A lysine on a helix of bacterial D,D-heptose 1,7-bisphosphate phosphatase stands out in a site made mostly of loops. This enzyme is our target, and the binder is a 121-residue nanobody.

Target: MENQAGFGGLNIMKNEKNKCVFLDRDGVLIKDVSYLKNPDDIFILPGTIDALKYFKINGFLLIIVTNQAGIAKGFFNMDDLAAVNGRLLKIYESVGIAIDDLYFCPHHENGIVEPYNIKCACRKPNTEMIMNGVRKFGIDVGKSFMVGDKDSDIILAKNSGLSSFYVRNSMYEHDESIIPDFYVRDLKEVSQIIANLV

Starting binder: QVQLQESGGGLVQPGGSLRLSCAASGFTFSLQEMYWVRQAPEKGLEWVSVITNIDSNTYYADSVKGRFTVSRDNAKNTLYLQMNSLKPEDAAQYYCAKERKSSDLSGKLVRGQGTQVTVSS

Backbone model:
């Protein structure tokens, strides 16, 4: 493939592109407890490890994209977030799953902690976190998916050219005019649907 | 239409207590993270507390921690703020608020008309 590490200049763009499953963290991979701070409160949702193994075996990159407004709100700090995400990645490593990257947005307009209390390009449904992954890994968005449990994840997928899976839940209001490509109960169903698309 | 109606303000002496209430309608209250914010004369809006929709976890500004308690009754669509050990610096218009979108989206706050808390000098 003609992909080069260069960014700009006379680089010849190579067209070999990877496929990816972009994953929200809370409510998709782990139980959503709002503003998770303590790594000991991580609860892996049933069926997710098997689904992630299925995606890797079938050639998907795995990239986590998560809004973490608790930093801007002052409910936890960057060290707390690093500890939680690090523990999650170690849990996956211990069962043979390599997450290819993790992006987070620490910002919120209504926050109180500088410099995070701003409008930004990274908070979902804005596309910066997706585009960072796409550029870094040469991702074909048309062969790739976004899995989330909030309306912002569906909007993010649409804005990014990704197919969307919406994980049903009783924790967040869903606007029925915001239509995902698929409704699912969990990540296991995502893997089952992807298996049937081939 | 979202409506938030605060009540329970009044005049108290330093060290006194008040309990604010906020009646909510026009949205699914149990699925919303809810805020108390306040504004003193000639000052900006100050965040006071939040109670989450998941597990009703609570968070407080340092200036009120240990003195104020936020709670919710999802069956009554009502948010509460118990304010104990009130100080002159707590005097403000208090507002119940929510974000316009779900708690994971950046958004403008929707707030009610407020209720005045006055702490005697």
């Amino acid at each position: 493939m003609e992909n080069q590490a260069g960014f700009g200049g006379l680089n010849i763009m190579k067209n070999e592109k990877n496929k990816c499953v972009f994953l929200d963290r809370d409510g998709v991979l782990i139980k959503d407890v709002s503003y998770l701070k303590n790594p000991d409160d991580i609860f892996i949702l049933p069926g997710t490890i098997d689904a992630l193994k299925y995606f890797k075996i079938n050639g998907f990159l795995l990239i986590i994209v998560t809004n973490q407004a608790g930093i801007a709100k002052g409910f936890f700090n960057m060290d707390d977030l690093a500890a939680v995400n690090g523990r999650l990645l170690k849990i996956y490593e211990s069962v043979g799953i390599a997450i290819d990257d993790l992006y987070f947005c620490p910002h919120h307009e209504n926050g109180i902690v500088e410099p995070y209390n701003i409008k930004c390009a990274c908070r979902k449904p804005n596309t910066e976190m997706i585009m960072n992954g796409v550029r870094k890994f040469g991702i074909d968005v048309g062969k790739s998916f976004m899995v989330g449990d909030k309306d912002s994840d569906i909007i993010l997928a649409k804005n990014s050219g990704l197919s969307s899976f919406y994980v049903r839940n009783s924790m967040y209001e869903h606007d029925e005019s915001i239509i995902p490509d698929f409704y699912v109960r969990d990540l296991k169903e995502v893997s089952q649907i992807i298996a049937n698309l081939v | 239409q979202v409506q938030l109606q605060e009540s329970g303000g009044g005049l108290v002496q330093p060290g006194g207590s008040l309990r604010l209430s906020c009646a909510a309608s026009g949205f699914t209250f149990s699925l919303q993270e809810m805020y108390w914010v306040r504004q003193a004369p000639e000052k900006g809006l100050e965040w006071v507390s939040v109670i989450t929709n998941i597990d009703s976890n609570t968070y407080y500004a340092d200036s009120v921690k240990g003195r104020f308690t936020v709670s919710r009754d999802n069956a009554k669509n009502t948010l509460y703020l118990q304010m104990n050990s009130l100080k002159p610096e707590d005097a403000a218009q208090y507002y119940c608020a929510k974000e316009r979108k779900s708690s994971d989206l950046s958004g403008k706050l929707v707030r009610g008309q407020g209720t005045q808390v006055t702490v005697s000098s």

Numbering runs sequentially along each chain, not by an antibody scheme. Every structure here is predicted, and every verdict on binding is computed from those structures rather than measured.

That lysine, the target's Lys73, forms salt bridges with binder Glu33 in CDR1 and Glu99 in CDR3. Each round mutates the current lead, the best binder so far.

## Round 1: Position 57

Binder Asn57, in CDR2, hydrogen-bonds to the backbone of target Val33. How is the predicted favourability of binding affected by mutating asparagine 57 to lysine?

Result: It goes up, and this becomes the current lead. Lys57 bonds to the backbones of both target Val33 and Ser34, probably thanks to its longer reach.

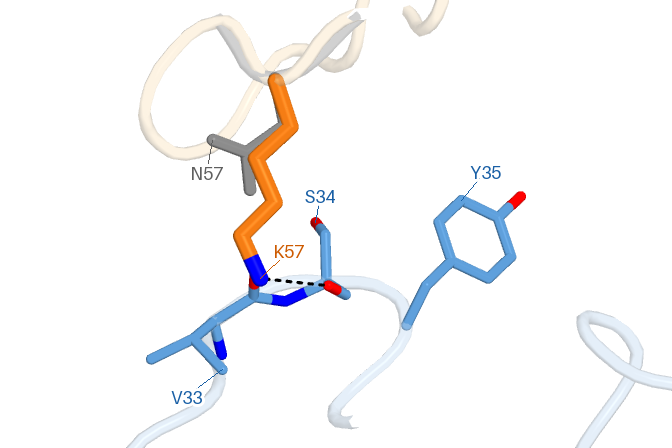
Asparagine 57 to lysine, with the old side chain gray, the new one orange, and target Val33, Ser34 and Tyr35 blue. These views use one predicted model apiece and draw its polar contacts as dashes; the description keeps to bonds found in a majority of the models.

## Round 2: Positions 53 and 105

CDR2's Asn53 bonds to the backbone of target Met171, while CDR3's Leu105 rests on target Pro125. How would binding shift with asparagine 53 to histidine and leucine 105 to glycine?

Result: It is predicted to strengthen, and both mutations carry forward. His53 keeps the bond and adds packing against target Tyr172, while Gly105's backbone bonds to target Arg123. Binder Thr52 and Asp55 gain bonds to target Ser34. Either the added ring or the freer backbone could be responsible.

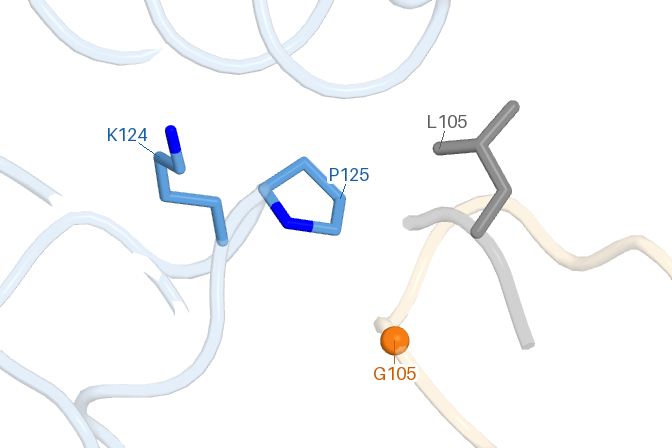
Leucine 105 to glycine near target Lys124 and Pro125, with the old binder laid onto the new pose.

## Round 3: Position 99

Binder Glu99 pairs with target Lys73 and hydrogen-bonds to target His108. Would you call glutamate 99 to aspartate a gain or a loss?

Result: A predicted loss, so the current lead stays. Asp99 loses the salt bridge and only grazes His108. The charge is unchanged, so length probably matters.

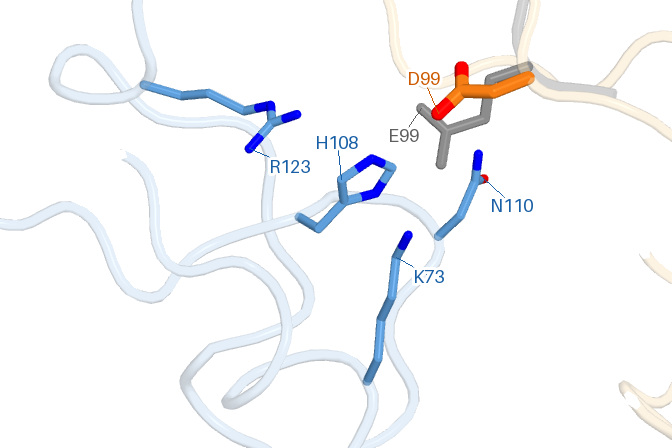
Glutamate 99 to aspartate beside target Lys73 and His108.

## Round 4: Positions 32 and 107

CDR1's Gln32 brushes target Glu173, and CDR3's Gly107 bonds through its backbone to target Glu109 and Asn110. How do glutamine 32 to tyrosine and glycine 107 to isoleucine affect predicted binding?

Result: It is essentially unaffected, and the pair is set aside. Tyr32 bonds to Glu173, and Ile107 lies against target His108 and Glu109. Lost salt bridges, from binder Lys101 and Asp104 to target Asp151 and Lys119, may offset these gains.

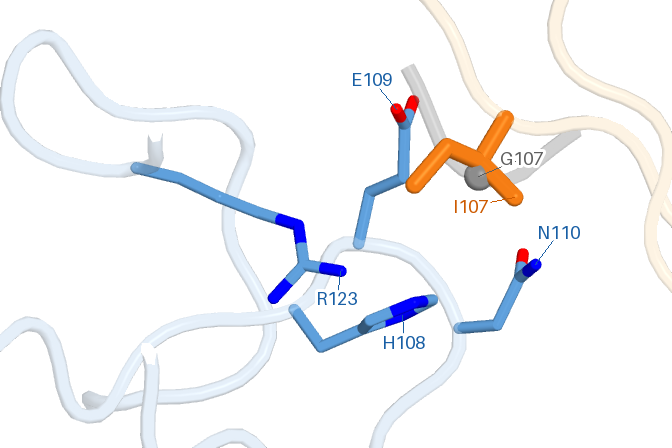
Glycine 107 to isoleucine beside target His108, Glu109 and Asn110.

## Round 5: Positions 28 and 99

CDR1's Thr28 hydrogen-bonds to target Glu173, and binder Glu99 holds target Lys73 and His108. How would binding shift with threonine 28 to asparagine and glutamate 99 to aspartate?

Result: It is expected to weaken, and neither is kept. Asn28 touches Glu173 without bonding. Asp99 retains the salt bridge this time but again lacks the His108 bond, a possible shared cause.

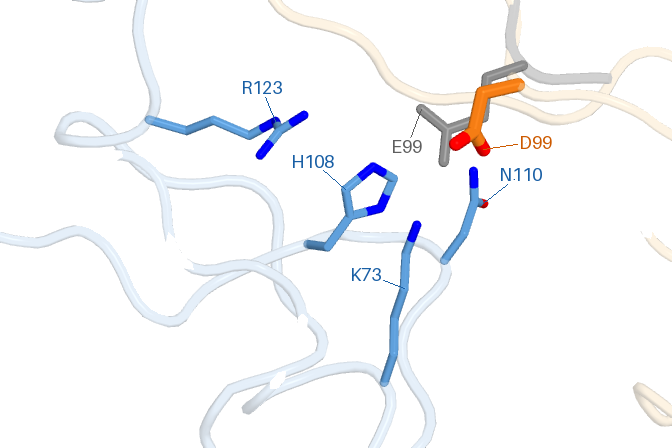
Glutamate 99 to aspartate among target Lys73, His108, Asn110 and Arg123.

## Round 6: Positions 52 and 107

CDR2's Thr52 sits against target Ser34 and Tyr35, while binder Gly107 bonds to target Glu109 and Asn110. Is threonine 52 to histidine with glycine 107 to tyrosine a gain or a loss?

Result: A large predicted loss, and both are dropped. The binder cannot be placed reliably, so contacts offer no explanation, though either ring might crowd the interface.

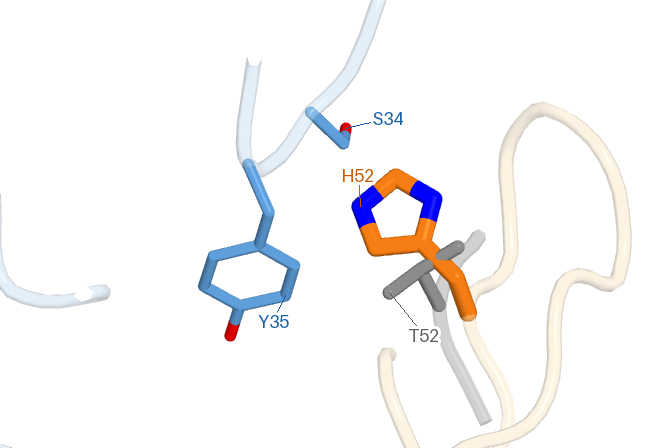
Threonine 52 to histidine beside target Ser34 and Tyr35.

## Round 7: Positions 55 and 109

CDR2's Asp55 bonds to target Ser34, and CDR3's Leu109 leans on target Asn110. What happens to the favourability of binding with aspartate 55 to arginine and leucine 109 to phenylalanine?

Result: It goes down in the prediction, and the current lead stands. Phe109 still meets Asn110, while Arg55 lies against target Val33. Binder positions 52 and 55 stop bonding to Ser34, but neither mutation can be singled out.

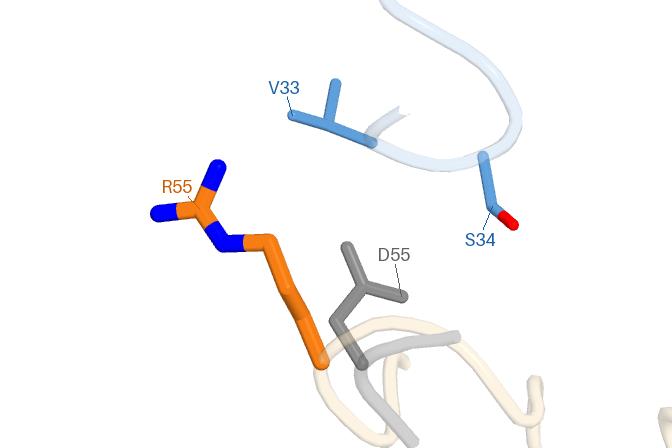
Aspartate 55 to arginine beside target Val33 and Ser34.

## Round 8: Positions 59 and 99

CDR2's Tyr59 nestles against target Tyr35 and Phe75, and binder Glu99 pairs with target Lys73. How would binding respond to tyrosine 59 to glutamate and glutamate 99 to valine?

Result: It is predicted to weaken greatly, and both are discarded. No dependable arrangement emerges. Putting charge against aromatic rings and removing a salt bridge could each be costly.

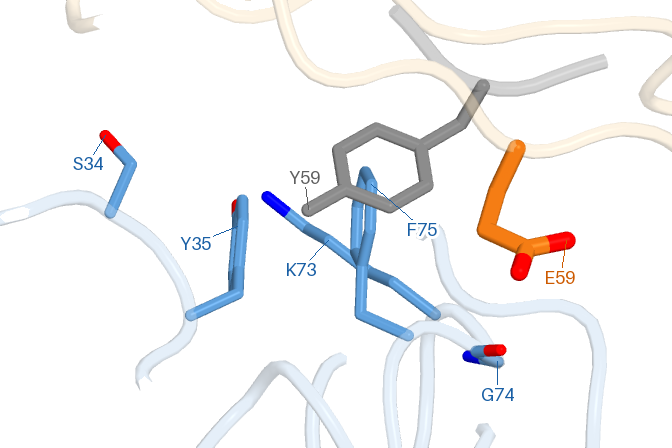
Tyrosine 59 to glutamate near target Tyr35, Lys73 and Phe75.

## Round 9: Position 54

CDR2's Ile54 lies among target Asp32, Met171 and Tyr172. In your view, is isoleucine 54 to histidine a gain or a loss?

Result: A large computed loss, so isoleucine stays. His54 keeps those neighbours and bonds to target Ser34, but binder Thr52, Asp55 and Lys57 each lose an interaction with that serine. A polar ring may unsettle a loop better served by a hydrophobic side chain here.

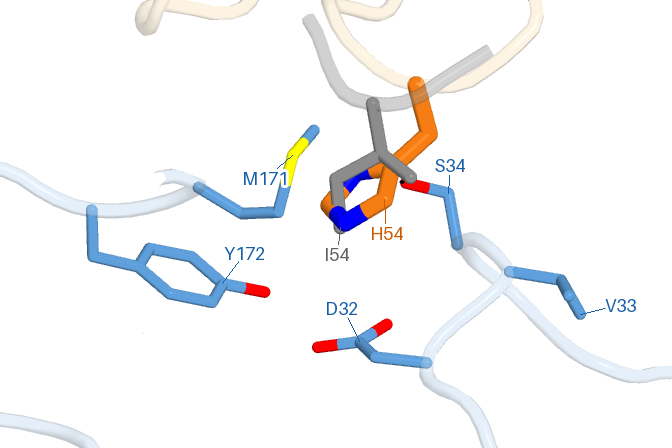
Isoleucine 54 to histidine among target Asp32, Ser34, Met171 and Tyr172.

## Round 10: Positions 53 and 107

Binder His53 engages target Met171 and Tyr172, and binder Gly107 bonds to target Glu109 and Asn110. How is predicted affinity affected by histidine 53 to tryptophan and glycine 107 to threonine?

Result: It falls sharply, and neither is kept. Thr107 adds packing against target His108 and Glu109, but binder Glu99 loses its His108 bond. Trp53 touches Met171 without bonding to its backbone. Extra bulk seems a poor exchange for these hydrogen bonds.

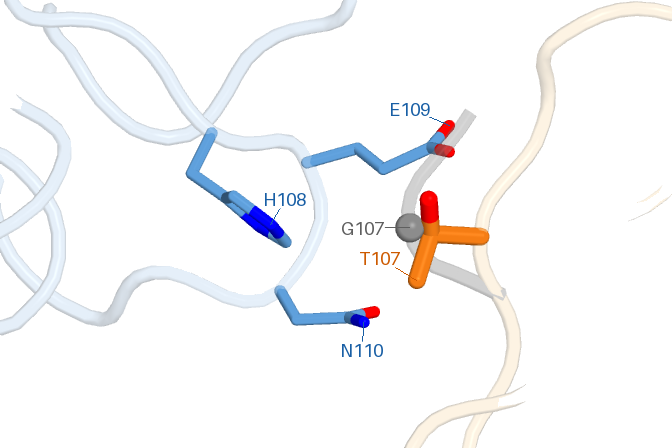
Glycine 107 to threonine beside target His108, Glu109 and Asn110.

## Round 11: Positions 55 and 59

Binder Asp55 bonds to target Ser34, and binder Tyr59 meets target Tyr35 and Phe75. How would binding shift with aspartate 55 to tyrosine and tyrosine 59 to phenylalanine?

Result: It is expected to weaken, leaving the current lead in place. Phe59 preserves the aromatic packing, while Tyr55 trades Ser34 for a bond to target Lys31 and contact with target Val33. These contacts leave the decline unexplained.

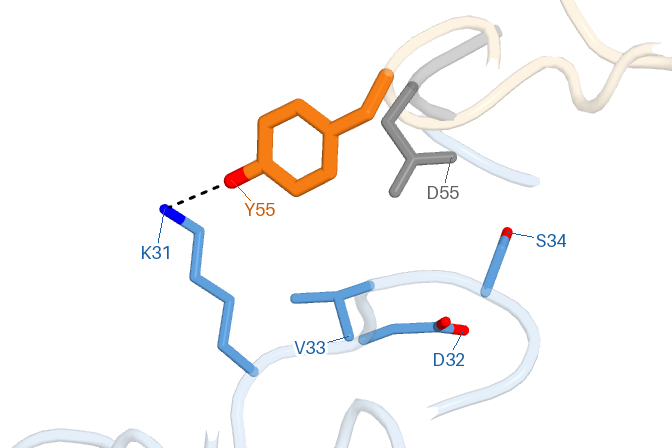
Aspartate 55 to tyrosine near target Lys31, Val33 and Ser34.

## Round 12: Positions 31 and 55

CDR1's Leu31 touches target Met171 and Glu173, and binder Asp55 bonds to target Ser34. Is leucine 31 to lysine with aspartate 55 to leucine a gain or a loss?

Result: A predicted wash, and neither carries forward. Binder Lys31 adds contact with target Tyr172, and Leu55 rests on target Val33, perhaps balancing the lost Ser34 bonds.

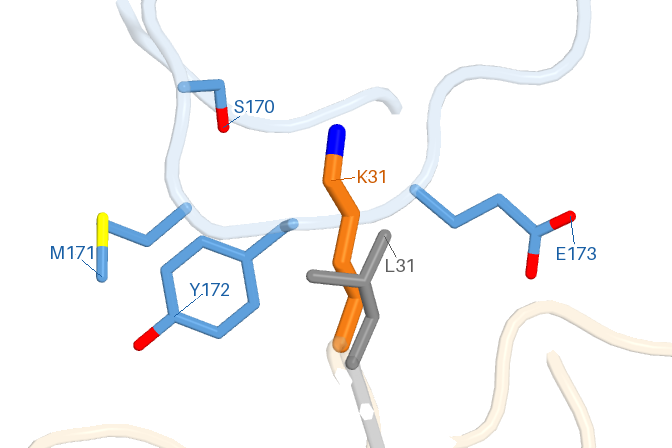
Leucine 31 to lysine beside target Met171, Tyr172 and Glu173.

## Round 13: Position 55

Consider binder Asp55 and its bond to target Ser34 alone. How does aspartate 55 to glutamate affect the computed favourability of binding?

Result: It hardly moves, and aspartate stays. Glu55 gives up the bond and settles against target Val33, suggesting that this bond is replaceable.

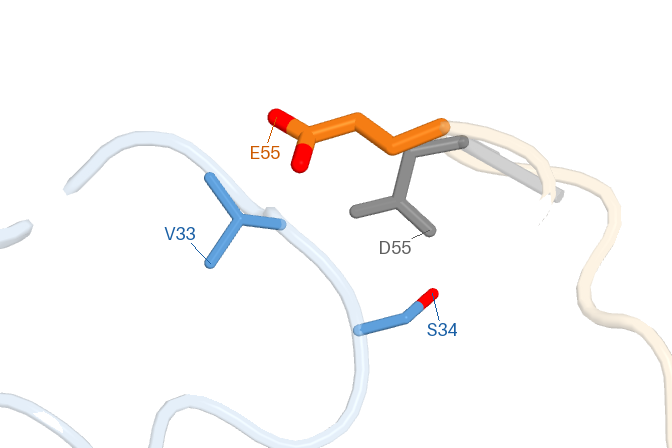
Aspartate 55 to glutamate beside target Val33 and Ser34.

## Round 14: Positions 101 and 107

CDR3's Lys101 forms a salt bridge with target Asp151, and binder Gly107 bonds to target Glu109 and Asn110. How would binding shift with lysine 101 to glutamate and glycine 107 to isoleucine?

Result: It is predicted to strengthen, and both join the current lead. Glu101 pairs with target Arg123, while Ile107 fits against target His108, Glu109 and Arg123, keeping the Glu109 backbone bond. Round 4 included Ile107 without a gain, so the charge reversal may matter, though it is never tested alone.

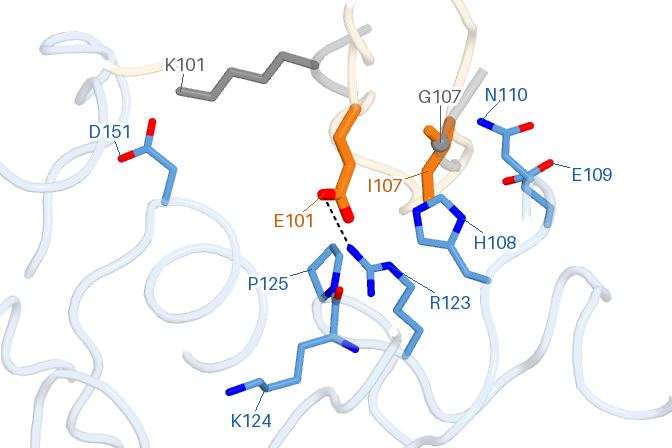
Lysine 101 to glutamate and glycine 107 to isoleucine near target His108, Glu109, Arg123 and Asp151.

## Round 15: Positions 52 and 59

Binder Thr52 and Tyr59 both touch target Tyr35. Would you judge threonine 52 to tyrosine with tyrosine 59 to isoleucine a gain or a loss?

Result: A large predicted loss, and both are rejected. The modelled placement is too uncertain to interpret, but crowding at 52 and losing the ring at 59 are plausible causes.

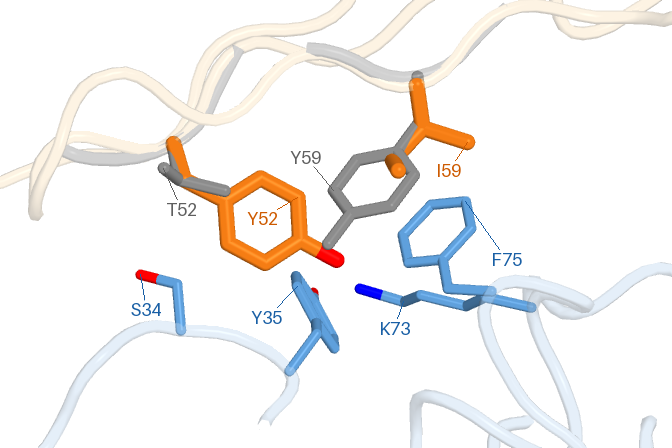
Threonine 52 to tyrosine and tyrosine 59 to isoleucine, laid onto the earlier design's pose, near target Tyr35 and Phe75.

## Round 16: Position 28

Binder Thr28 hydrogen-bonds to target Glu173. How is predicted affinity affected by threonine 28 to histidine?

Result: It goes down, so threonine stays. His28 engages Glu173 more extensively, yet binder Lys57 loses its bond to the backbone of target Val33. The local contacts do not explain the decline.

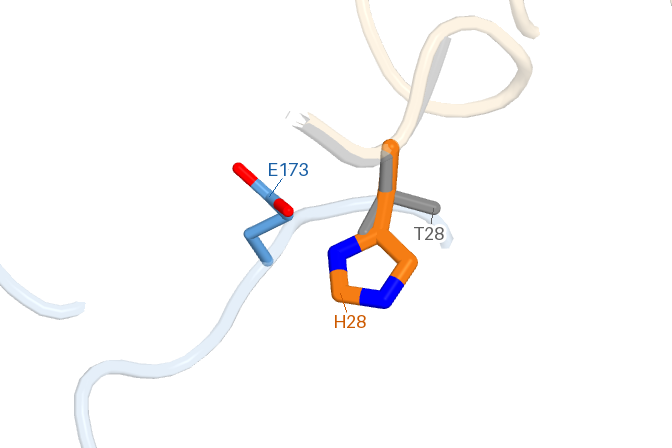
Threonine 28 to histidine beside target Glu173.

## Round 17: Positions 55 and 107

Binder Asp55 bonds to target Ser34, and binder Ile107 touches target His108, Glu109 and Arg123. How would binding shift with aspartate 55 to leucine and isoleucine 107 to threonine?

Result: It is expected to weaken, and neither is adopted. Leu55 meets target Val33, Thr107 misses Arg123, and binder Glu99 loses its His108 bond, as in round 10. Leu55 appears tolerated in round 12, making threonine the likelier, though unproven, cause.

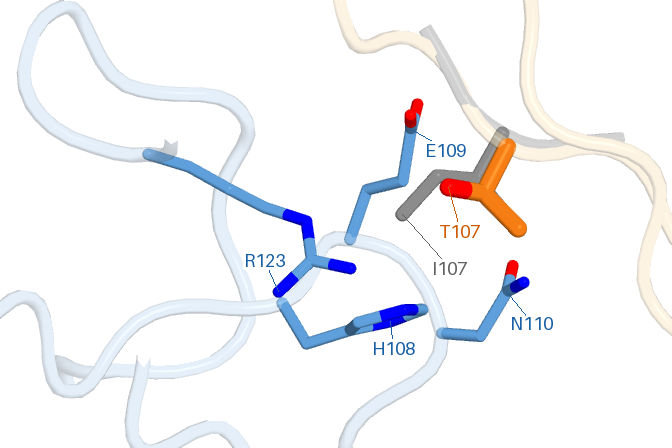
Isoleucine 107 to threonine beside target His108, Glu109 and Arg123.

## What does this target want?

The best design comes from round 14 and is predicted to bind far better than the start. It carries the new residues His53, Lys57, Glu101, Gly105 and Ile107.

Final binder: QVQLQESGGGLVQPGGSLRLSCAASGFTFSLQEMYWVRQAPEKGLEWVSVITHIDSKTYYADSVKGRFTVSRDNAKNTLYLQMNSLKPEDAAQYYCAKERESSDGSIKLVRGQGTQVTVSS

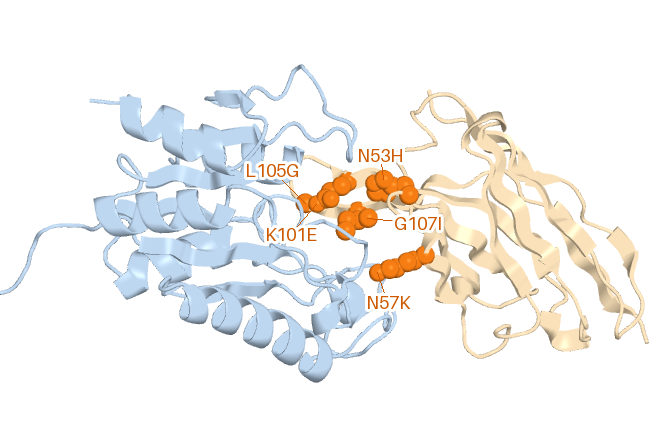
The final complex, with the target pale blue, the binder pale orange and side chains changed from the start as orange spheres.

The predictions favour acidic binder residues facing the target's positive charges: Glu33 and Glu99 at Lys73, and Glu101 at Arg123. Position 99 seems to need glutamate's length. Elsewhere in CDR3 they favour flexible Gly105 and hydrophobic Ile107, though each arrives with a partner mutation.

In CDR2, they favour small Thr52, a hydrogen-bonding His53, hydrophobic Ile54, a lysine at 57 reaching the target's backbone, and Tyr59's ring against target Tyr35 and Phe75. Binder Trp47 and Val50 also cover Phe75 but, like Glu33, are untested. Position 55 allows some variety.

They disfavour shortening binder Glu99 or placing histidine at 28 or 54. On evidence from paired mutations only, they also disfavour rings at 52, tryptophan at 53, non-aromatic residues at 59 and threonine at 107.